Interviewer: The target is a methyltransferase domain protein from Thomasclavelia.

Target sequence: MLFIEYTYNQFCPNAKILDIGCGDGTIWLNNQNKISNNISITLADISLKMLEECQNNTQHLPQIKTIEEADCYYLPYLDKSFDVVIANHVFMYFDDLPKALQEINRILKDDGIL

Starting minibinder sequence: QITIYVGIIEPGEGDILLIIEFKSEKSDRPKYLIIEVYDKKIARKIIKALKELAKENNINFSLSEEAKKFYEKYQ

Here is the predicted structure of the unmutated complex.
């Protein structure tokens, strides 16, 4: 809920942000006045029902570029795809923390790692 | 060299914000994982899993002073 308030403006300009486990997108809707105009946001959840609500709540926000289904254990993104990954109240549902963290590390990694 | 640095903010009411920075010598653009949970045990498990991830990948791992105190306090 409040992570945007504590971390807002700490991101680099034009950051590419992934919100995994975005649910119905209410956190972005409720904080729309605090969202930088220059960032690009992908909203992901495994629940198609939640994503339908998320679309309805957030499709008017120009920073929301993509809303899609994704499994935290098999993220459909290339290496080095994002600058920031946000996970609000979703980690308690992960049965395999190492696997989820390995995938998050992969999509955040910079080139130059062998 | 890659480094995982873990910071923690405890805003109150059991809320826990983990701010994880992934930094590479080859890039001046750090990457972030930001996790919010309401459970101290889950937050500790995440810190432990990040330490193990770092070890597995030969990545340097460090905690802020606040995160270090948090992790030691609830063992």
């Amino acid at each position: 809920m409040l992570f945007i308030e504590y971390t807002y403006n700490q991101f680099c300009p034009n950051a590419k942000i992934l919100d995994i486990g975005c649910g119905d997108g209410t956190i972005w809707l409720n904080n729309q006045n605090k969202i930088s105009n220059n960032i690009s946001i992908t909203l992901a959840d495994i629940s198609l029902k939640m994503l339908e609500e998320c679309q309805n709540n957030t499709q008017h926000l120009p920073q929301i570029k993509t809303i899609e289904e994704a499994d935290c254990y098999y993220l459909p993104y290339l290496d080095k795809s994002f600058d920031v990954v946000i996970a609000n109240h979703v980690f308690m549902y992960f049965d395999d923390l190492p696997k989820a963290l390995q995938e998050i590390n992969r999509i955040l990694k910079d080139d130059g790692i062998l | 060299q890659i480094t995982i640095y873990v910071g923690i903010i405890e805003p109150g009411e059991g809320d826990i914000l983990l701010i994880i920075e992934f930094k590479s010598e080859k890039s001046d653009r750090p990457k972030y994982l930001i996790i919010e949970v309401y459970d101290k045990k889950i937050a500790r498990k995440i810190i432990k899993a990040l330490k193990e991830l770092a070890k597995e990948n030969n990545i340097n791992f460090s905690l802020s002073e606040e995160a270090k105190k948090f992790y030691e306090k609830y063992q």

Designer: Every structure and binding effect we discuss is computed, not measured.

Interviewer: Is the binder candidate p.Lys31Leu + p.Ile34Leu + p.Lys45Arg predicted to reduce binding to the target?

Designer: Yes, predicted binding falls sharply, so the starting design remains the current lead. On the binder's third strand, Leu31 gives up lysine's salt bridge to target Asp83, while Leu34 adds contact with target Phe3 and Ile86. Binder helix position 45 only grazes target Leu97 either way. The lost charge pair is a plausible cause, though it is not isolated.

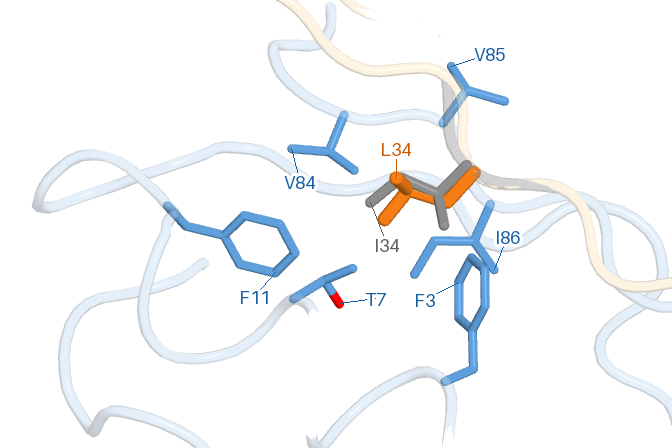
Binder mutation p.Ile34Leu, with the old side chain gray, the new one orange, and target residues including Phe3, Val84 and Ile86 blue. Dashes in these pictures mark polar contacts in a single prediction; a bond that most other predictions lack is treated as absent in the text.

Interviewer: Is p.Leu33Phe + p.Leu50Phe expected to enhance or reduce affinity?

Designer: It is expected to reduce it greatly. Binder strand residue 33 keeps target Val85 and Ile104 and now also reaches Ala87, Phe91 and Leu101. Binder helix residue 50 still meets target Leu101. Two rings may crowd this hydrophobic patch, so touching more residues need not mean fitting better.

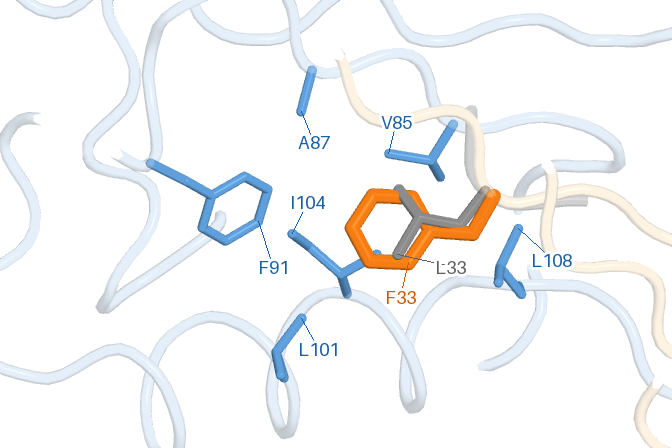
Binder mutation p.Leu33Phe among target Val85, Phe91, Leu101 and Ile104.

Interviewer: What happens to binding with p.Ile2Phe + p.Ala49Glu?

Designer: It is predicted to stay about level, and neither mutation is kept. On the binder's first strand, Phe2 rests against target Ile113 as isoleucine did. In the binder's helix, Glu49 lies against target Leu97 and Pro98, where alanine only brushed Leu97 and Leu101, with no evident benefit.

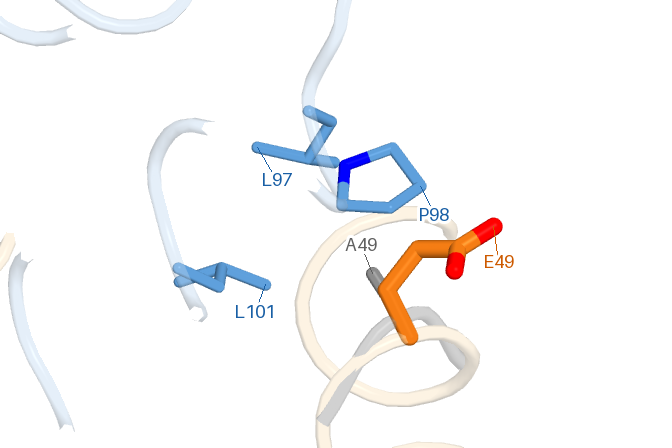
Binder mutation p.Ala49Glu beside target Leu97, Pro98 and Leu101.

Interviewer: What consequence does p.Tyr32Arg + p.Asn57Tyr have for binding?

Designer: Predicted binding becomes weaker. Binder Arg32 preserves the backbone hydrogen bonds to target Asp83 and Val85 and adds a bond to the backbone of target Gln10. Binder helix residue 57, formerly skimming target Gln102, now meets Leu114. Losing the aromatic ring beside target Val84 may outweigh these additions.

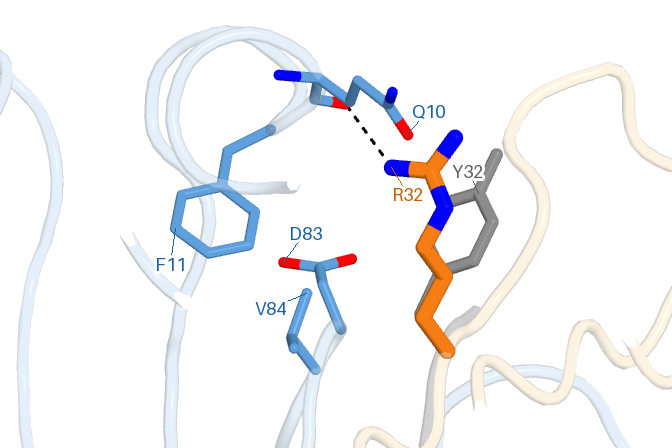
Binder mutation p.Tyr32Arg with target Gln10, Phe11, Asp83 and Val84.

Interviewer: Is p.Glu36Lys + p.Glu56Asp modelled as a stronger binder than the current lead, or a weaker one?

Designer: Neither; it is modelled as about equivalent and is not kept. Despite the charge reversal, binder strand residue 36 retains its backbone bonds to target Ala87 and His89 and its contact with Asn88. Those bonds need no particular side chain, which may explain the tolerance. Binder helix residue 56 has no lasting target contact in either form.

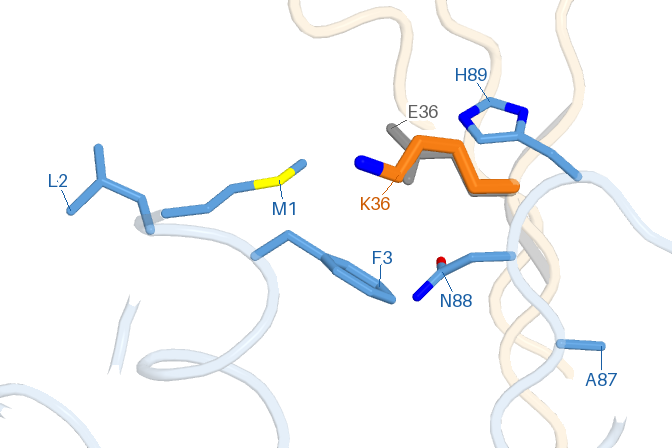
Binder mutation p.Glu36Lys near target Ala87, Asn88 and His89.

Interviewer: Is p.Tyr32Asp + p.Lys45Leu + p.Leu53Met predicted to strengthen or weaken the complex?

Designer: It weakens the modelled complex considerably. Binder Asp32 maintains the strand pairing but puts a negative charge by target Val84 and Asp83, plausibly a poor match for a hydrophobic residue and another acid. In the binder's helix, residue 53 trades target Gln102 for Leu101, and residue 45 stays marginal. Their separate effects are unknown.

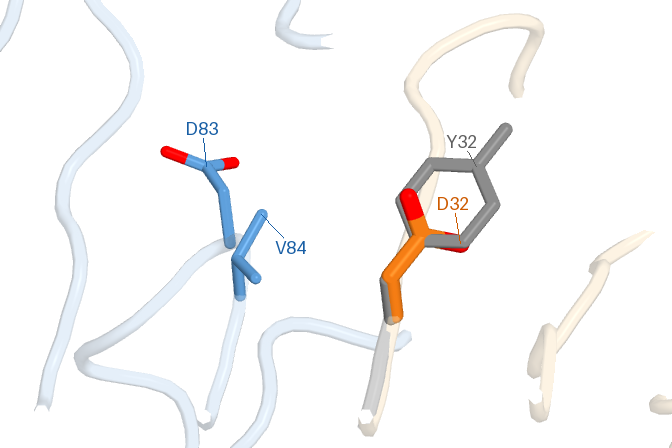
Binder mutation p.Tyr32Asp next to target Asp83 and Val84.

Interviewer: Does p.Arg29Tyr + p.Ile34Leu reduce predicted binding?

Designer: No, predicted binding increases, and this candidate becomes the current lead. Binder loop residue 29 loses its salt bridge to target Asp83, but the tyrosine spreads across Phe11, Cys12 and Pro13, a largely nonpolar surface suited to a ring. Binder Leu34 shifts from target Thr7 and Phe11 to Phe3 and Ile86, keeping Val84 and its backbone bonds. The mutations may complement each other, and neither can take sole credit.

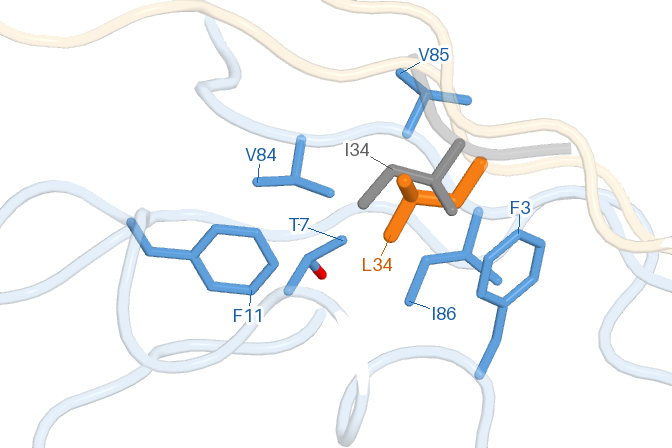
Binder mutation p.Ile34Leu among target Phe3, Thr7, Phe11, Val84 and Ile86.

Interviewer: Is p.Ser27Arg + p.Leu33Val expected to be affinity-enhancing or affinity-reducing?

Designer: It is expected to be reducing, relative to the new lead. Binder loop residue 27 goes from faint contact with target Asp110 to a salt bridge. Binder Val33 still meets target Val85 and Ile104, while binder Leu17 loses target Tyr6. Perhaps leucine fits position 33 best, with valine too small and phenylalanine too bulky.

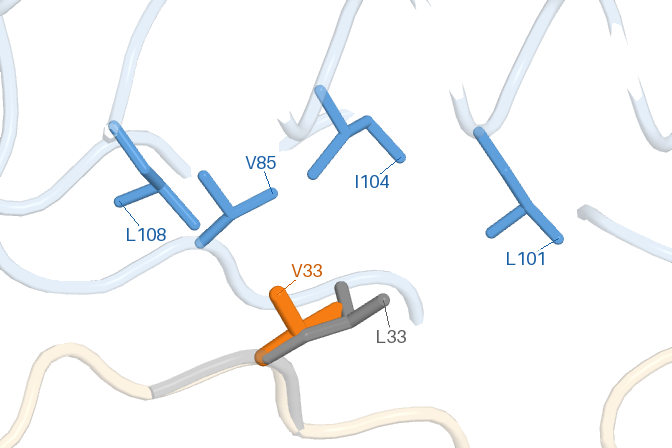
Binder mutation p.Leu33Val with target Val85, Leu101, Ile104 and Leu108.

Interviewer: What happens to binding in the p.Lys31Glu + p.Lys45Val candidate?

Designer: It is predicted to go down. Binder Glu31 remains against target Asp83 and Leu108 but loses the salt bridge, along with contact to Lys109 and Asp110. Binder residue 45 still hardly reaches target Leu97. An acid facing an acid is the likelier explanation.

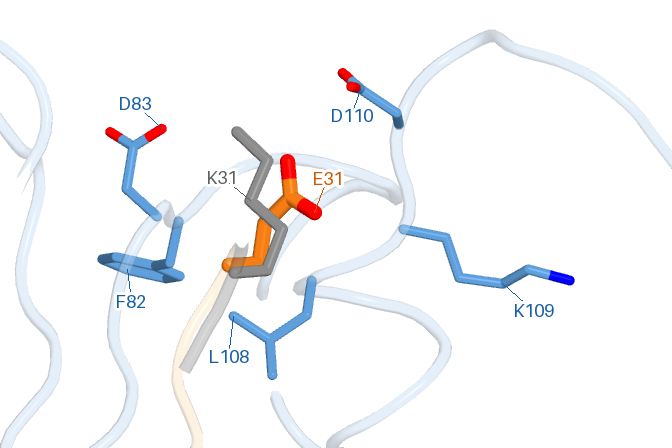
Binder mutation p.Lys31Glu near target Asp83, Leu108, Lys109 and Asp110.

Interviewer: What does p.Tyr29Ser + p.Ile42Arg do to binding?

Designer: Computed binding becomes much weaker. Binder Ser29 lets go of target Phe11, Cys12 and Pro13. Binder helix residue Arg42 gains a hydrogen bond to the backbone of target Phe94, but brings a charge against Phe91 and Met92, where isoleucine sat. Either mutation could be costly.

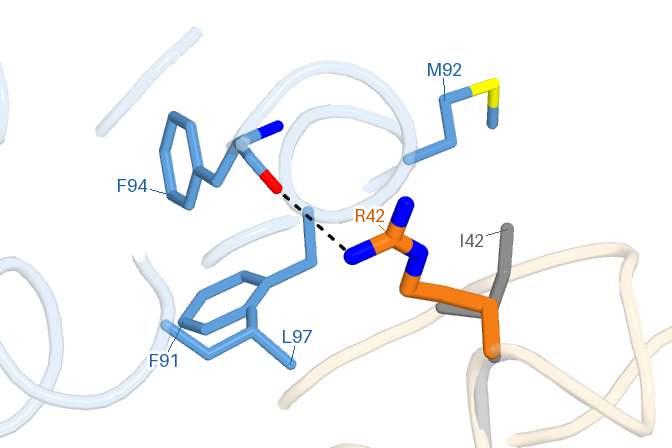
Binder mutation p.Ile42Arg beside target Phe91, Met92, Phe94 and Leu97.

Interviewer: Which better describes p.Tyr32Glu + p.Lys45Ile + p.Ile46Gln: a stronger predicted binder than the current lead, or a weaker one?

Designer: A far weaker one in the prediction, which cannot place it reliably, so its contacts are unknown. In the current lead, binder Tyr32 covers target Gln10, Phe11 and Val84, binder Ile46 sits against target Phe91 and Leu97, and binder Lys45 is peripheral. Polar replacements at 32 and 46 may undermine both patches at once.

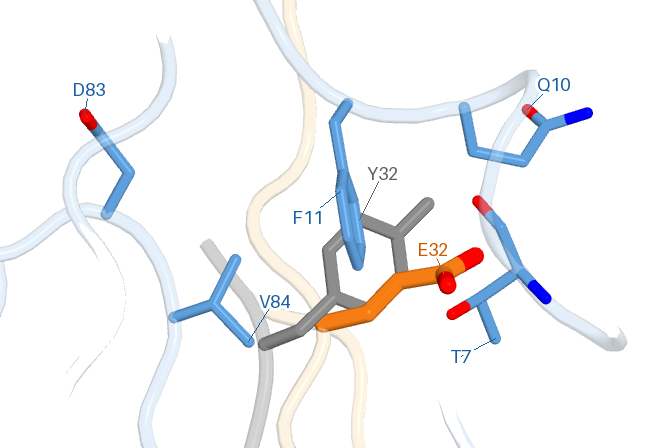
Binder mutation p.Tyr32Glu, overlaid on the current lead's pose, with target Gln10, Phe11 and Val84.

Interviewer: Does p.Lys26Arg + p.Tyr32Phe + p.Glu36Gln strengthen or weaken the modelled complex?

Designer: It is predicted to strengthen it, and all three mutations join the current lead. Binder Phe32 keeps tyrosine's contacts and adds target Thr7. Binder Gln36 has the same partners as glutamate, and binder loop residue 26 merely brushes target Gly112 instead of Asp111. Dropping the hydroxyl may let the ring settle better, but its contribution is not isolated.

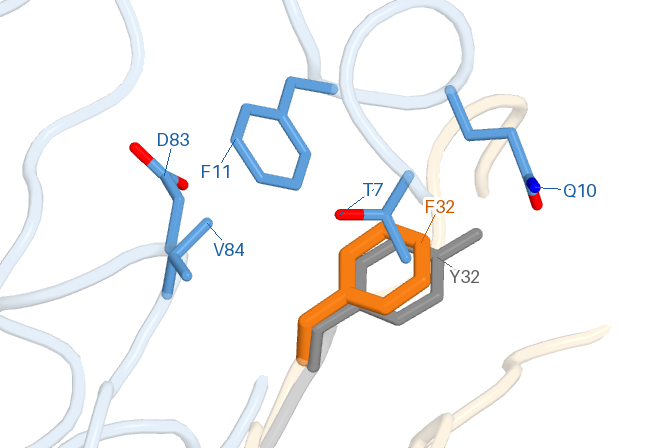
Binder mutation p.Tyr32Phe among target Thr7, Gln10, Phe11 and Val84.

Interviewer: Does p.Glu25Asp + p.Lys31Ser + p.Asn58Gly reduce computed binding?

Designer: Yes, computed binding drops. Binder Ser31 bonds to the backbone of target Lys109 but forfeits the salt bridge to Asp83. Binder loop positions 25 and 58 have no persistent target partners before or after. Leucine, glutamate and serine at 31 all remove that bridge, suggesting it matters, although each comes with other mutations.

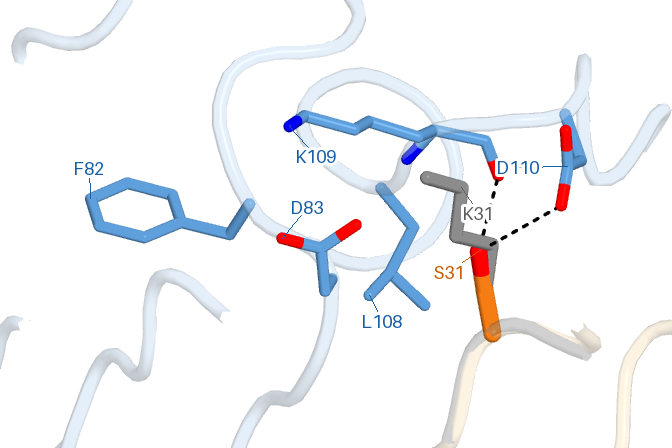
Binder mutation p.Lys31Ser with target Asp83, Leu108 and Lys109.

Interviewer: Is p.Arg26Tyr + p.Ile35Trp + p.Tyr38Ser expected to enhance or reduce affinity?

Designer: It is expected to reduce it. Binder strand residue 35 leaves target Phe91 for Ala87, Tyr93 and Leu97. Binder Ile46 also loses Phe91, and binder Ile42 loses target Met92, so tryptophan may be displacing the helix. In the binder's loops, Ser38 retains little of tyrosine's contact with target His89, and residue 26 loses its faint contact.

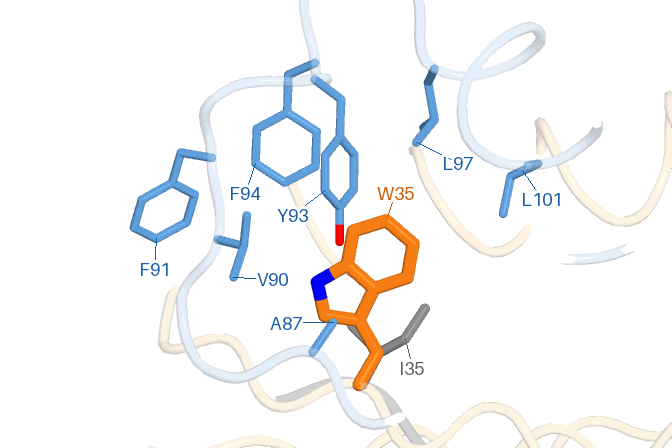
Binder mutation p.Ile35Trp among target Ala87, Phe91, Tyr93 and Leu97.

Interviewer: What happens to binding with p.Leu17Val + p.Phe32Ile + p.Leu50Phe?

Designer: It is predicted to fall steeply. Val17, on the binder's second strand, keeps target Phe3 but loses Tyr6, and binder Ile32 loses target Thr7 and Gln10. Both shorter side chains cover less of that target helix, a plausible cost. Binder Phe50 again meets only target Leu101 and may contribute too.

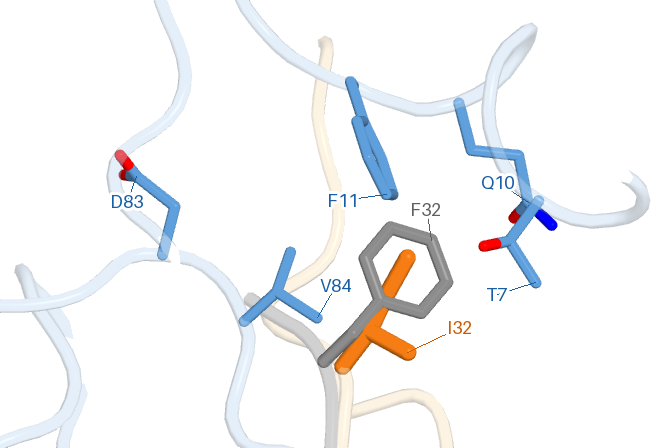
Binder mutation p.Phe32Ile near target Thr7, Gln10, Phe11 and Val84.

Interviewer: What consequence does p.Leu34Phe + p.Ile35Thr have for binding?

Designer: Predicted binding becomes far weaker. Binder Phe34 adds target Thr7 and Phe11, while binder Thr35 keeps target Phe91 and bonds to the backbone of Ala87. However, binder Gln36 loses its backbone bond to target Ala87, gaining one to Asn88. A bulky ring and a polar neighbour may distort the strand pairing.

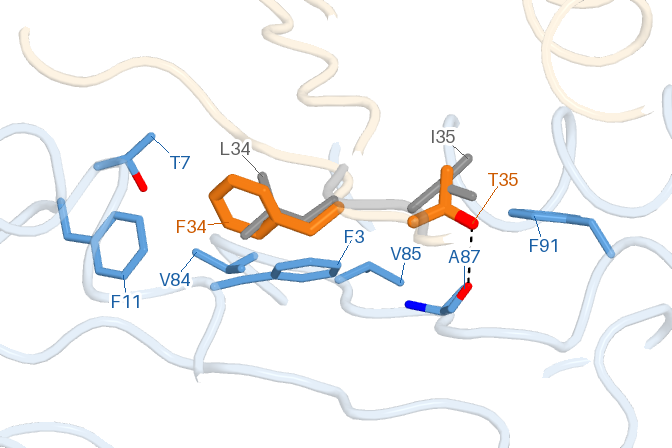
Binder mutations p.Leu34Phe + p.Ile35Thr with target Phe3, Phe11, Ala87 and Phe91.

Interviewer: Is p.Pro11Leu + p.Ser27Arg a stronger or weaker predicted binder than the current lead?

Designer: Neither; it is predicted to bind comparably and is not kept. In the binder's loops, residue 11 swaps a glancing contact with target Tyr6 for contact with Leu2, and Arg27 again pairs with target Asp110. Losses elsewhere, including binder Leu34 against target Val84, may offset these gains.

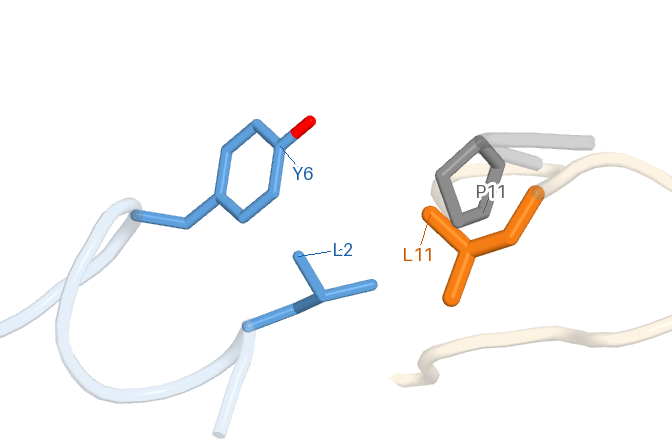
Binder mutation p.Pro11Leu beside target Leu2 and Tyr6.

Interviewer: Is p.Ile9Trp + p.Ser24Ala expected to strengthen or weaken the complex?

Designer: It is expected to do neither, so the current lead stands. Trp9, on the binder's first strand, keeps target Tyr6 and adds Phe3, but binder Leu17 and Leu34 lose those residues respectively. The ring may simply take over its neighbours' surface. Binder strand residue 24 stays at the fringe.

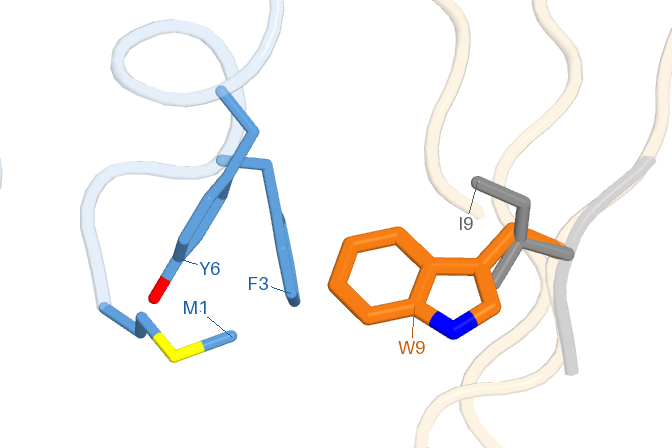
Binder mutation p.Ile9Trp with target Met1, Phe3 and Tyr6.

Interviewer: Which design comes out best overall?

Designer: The one carrying p.Lys26Arg + p.Arg29Tyr + p.Tyr32Phe + p.Ile34Leu + p.Glu36Gln. It is predicted to bind better than the start, with a confidently modelled interface.

Final sequence: QITIYVGIIEPGEGDILLIIEFKSERSDYPKFLLIQVYDKKIARKIIKALKELAKENNINFSLSEEAKKFYEKYQ

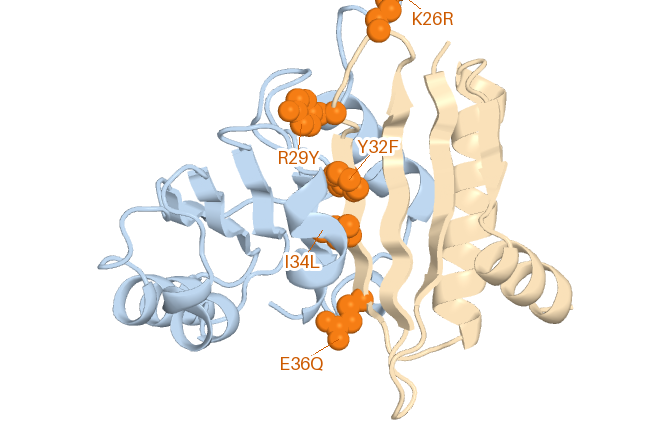
The whole final complex, with the target pale blue, the binder pale orange, and side chains that differ from the start as orange spheres.

Interviewer: What does this target want from a binder?

Designer: The predictions favor a strand whose residues 32, 34 and 36 pair with the backbone of target Asp83, Val85, Ala87 and His89. Side-chain preferences are inferences, since the mutations come in groups. They point to binder Tyr29 over target Phe11, Cys12 and Pro13, binder Lys31 beside target Asp83, and an aromatic ring at binder position 32 against target Phe11 and Val84. Medium aliphatic side chains suit binder positions 33 to 35, as they do helix positions 42, 46 and 50, which face target Phe91, Met92, Leu97 and Leu101. Binder position 36 tolerates long polar side chains of either charge or none.

The predictions argue against removing the binder's Lys31 or its rings at 29 and 32, forcing aromatics into 33 to 35 or 50, and making 42 or 46 polar. They favor a well-fitted hydrophobic core around intact strand pairing over extra contacts at the edges.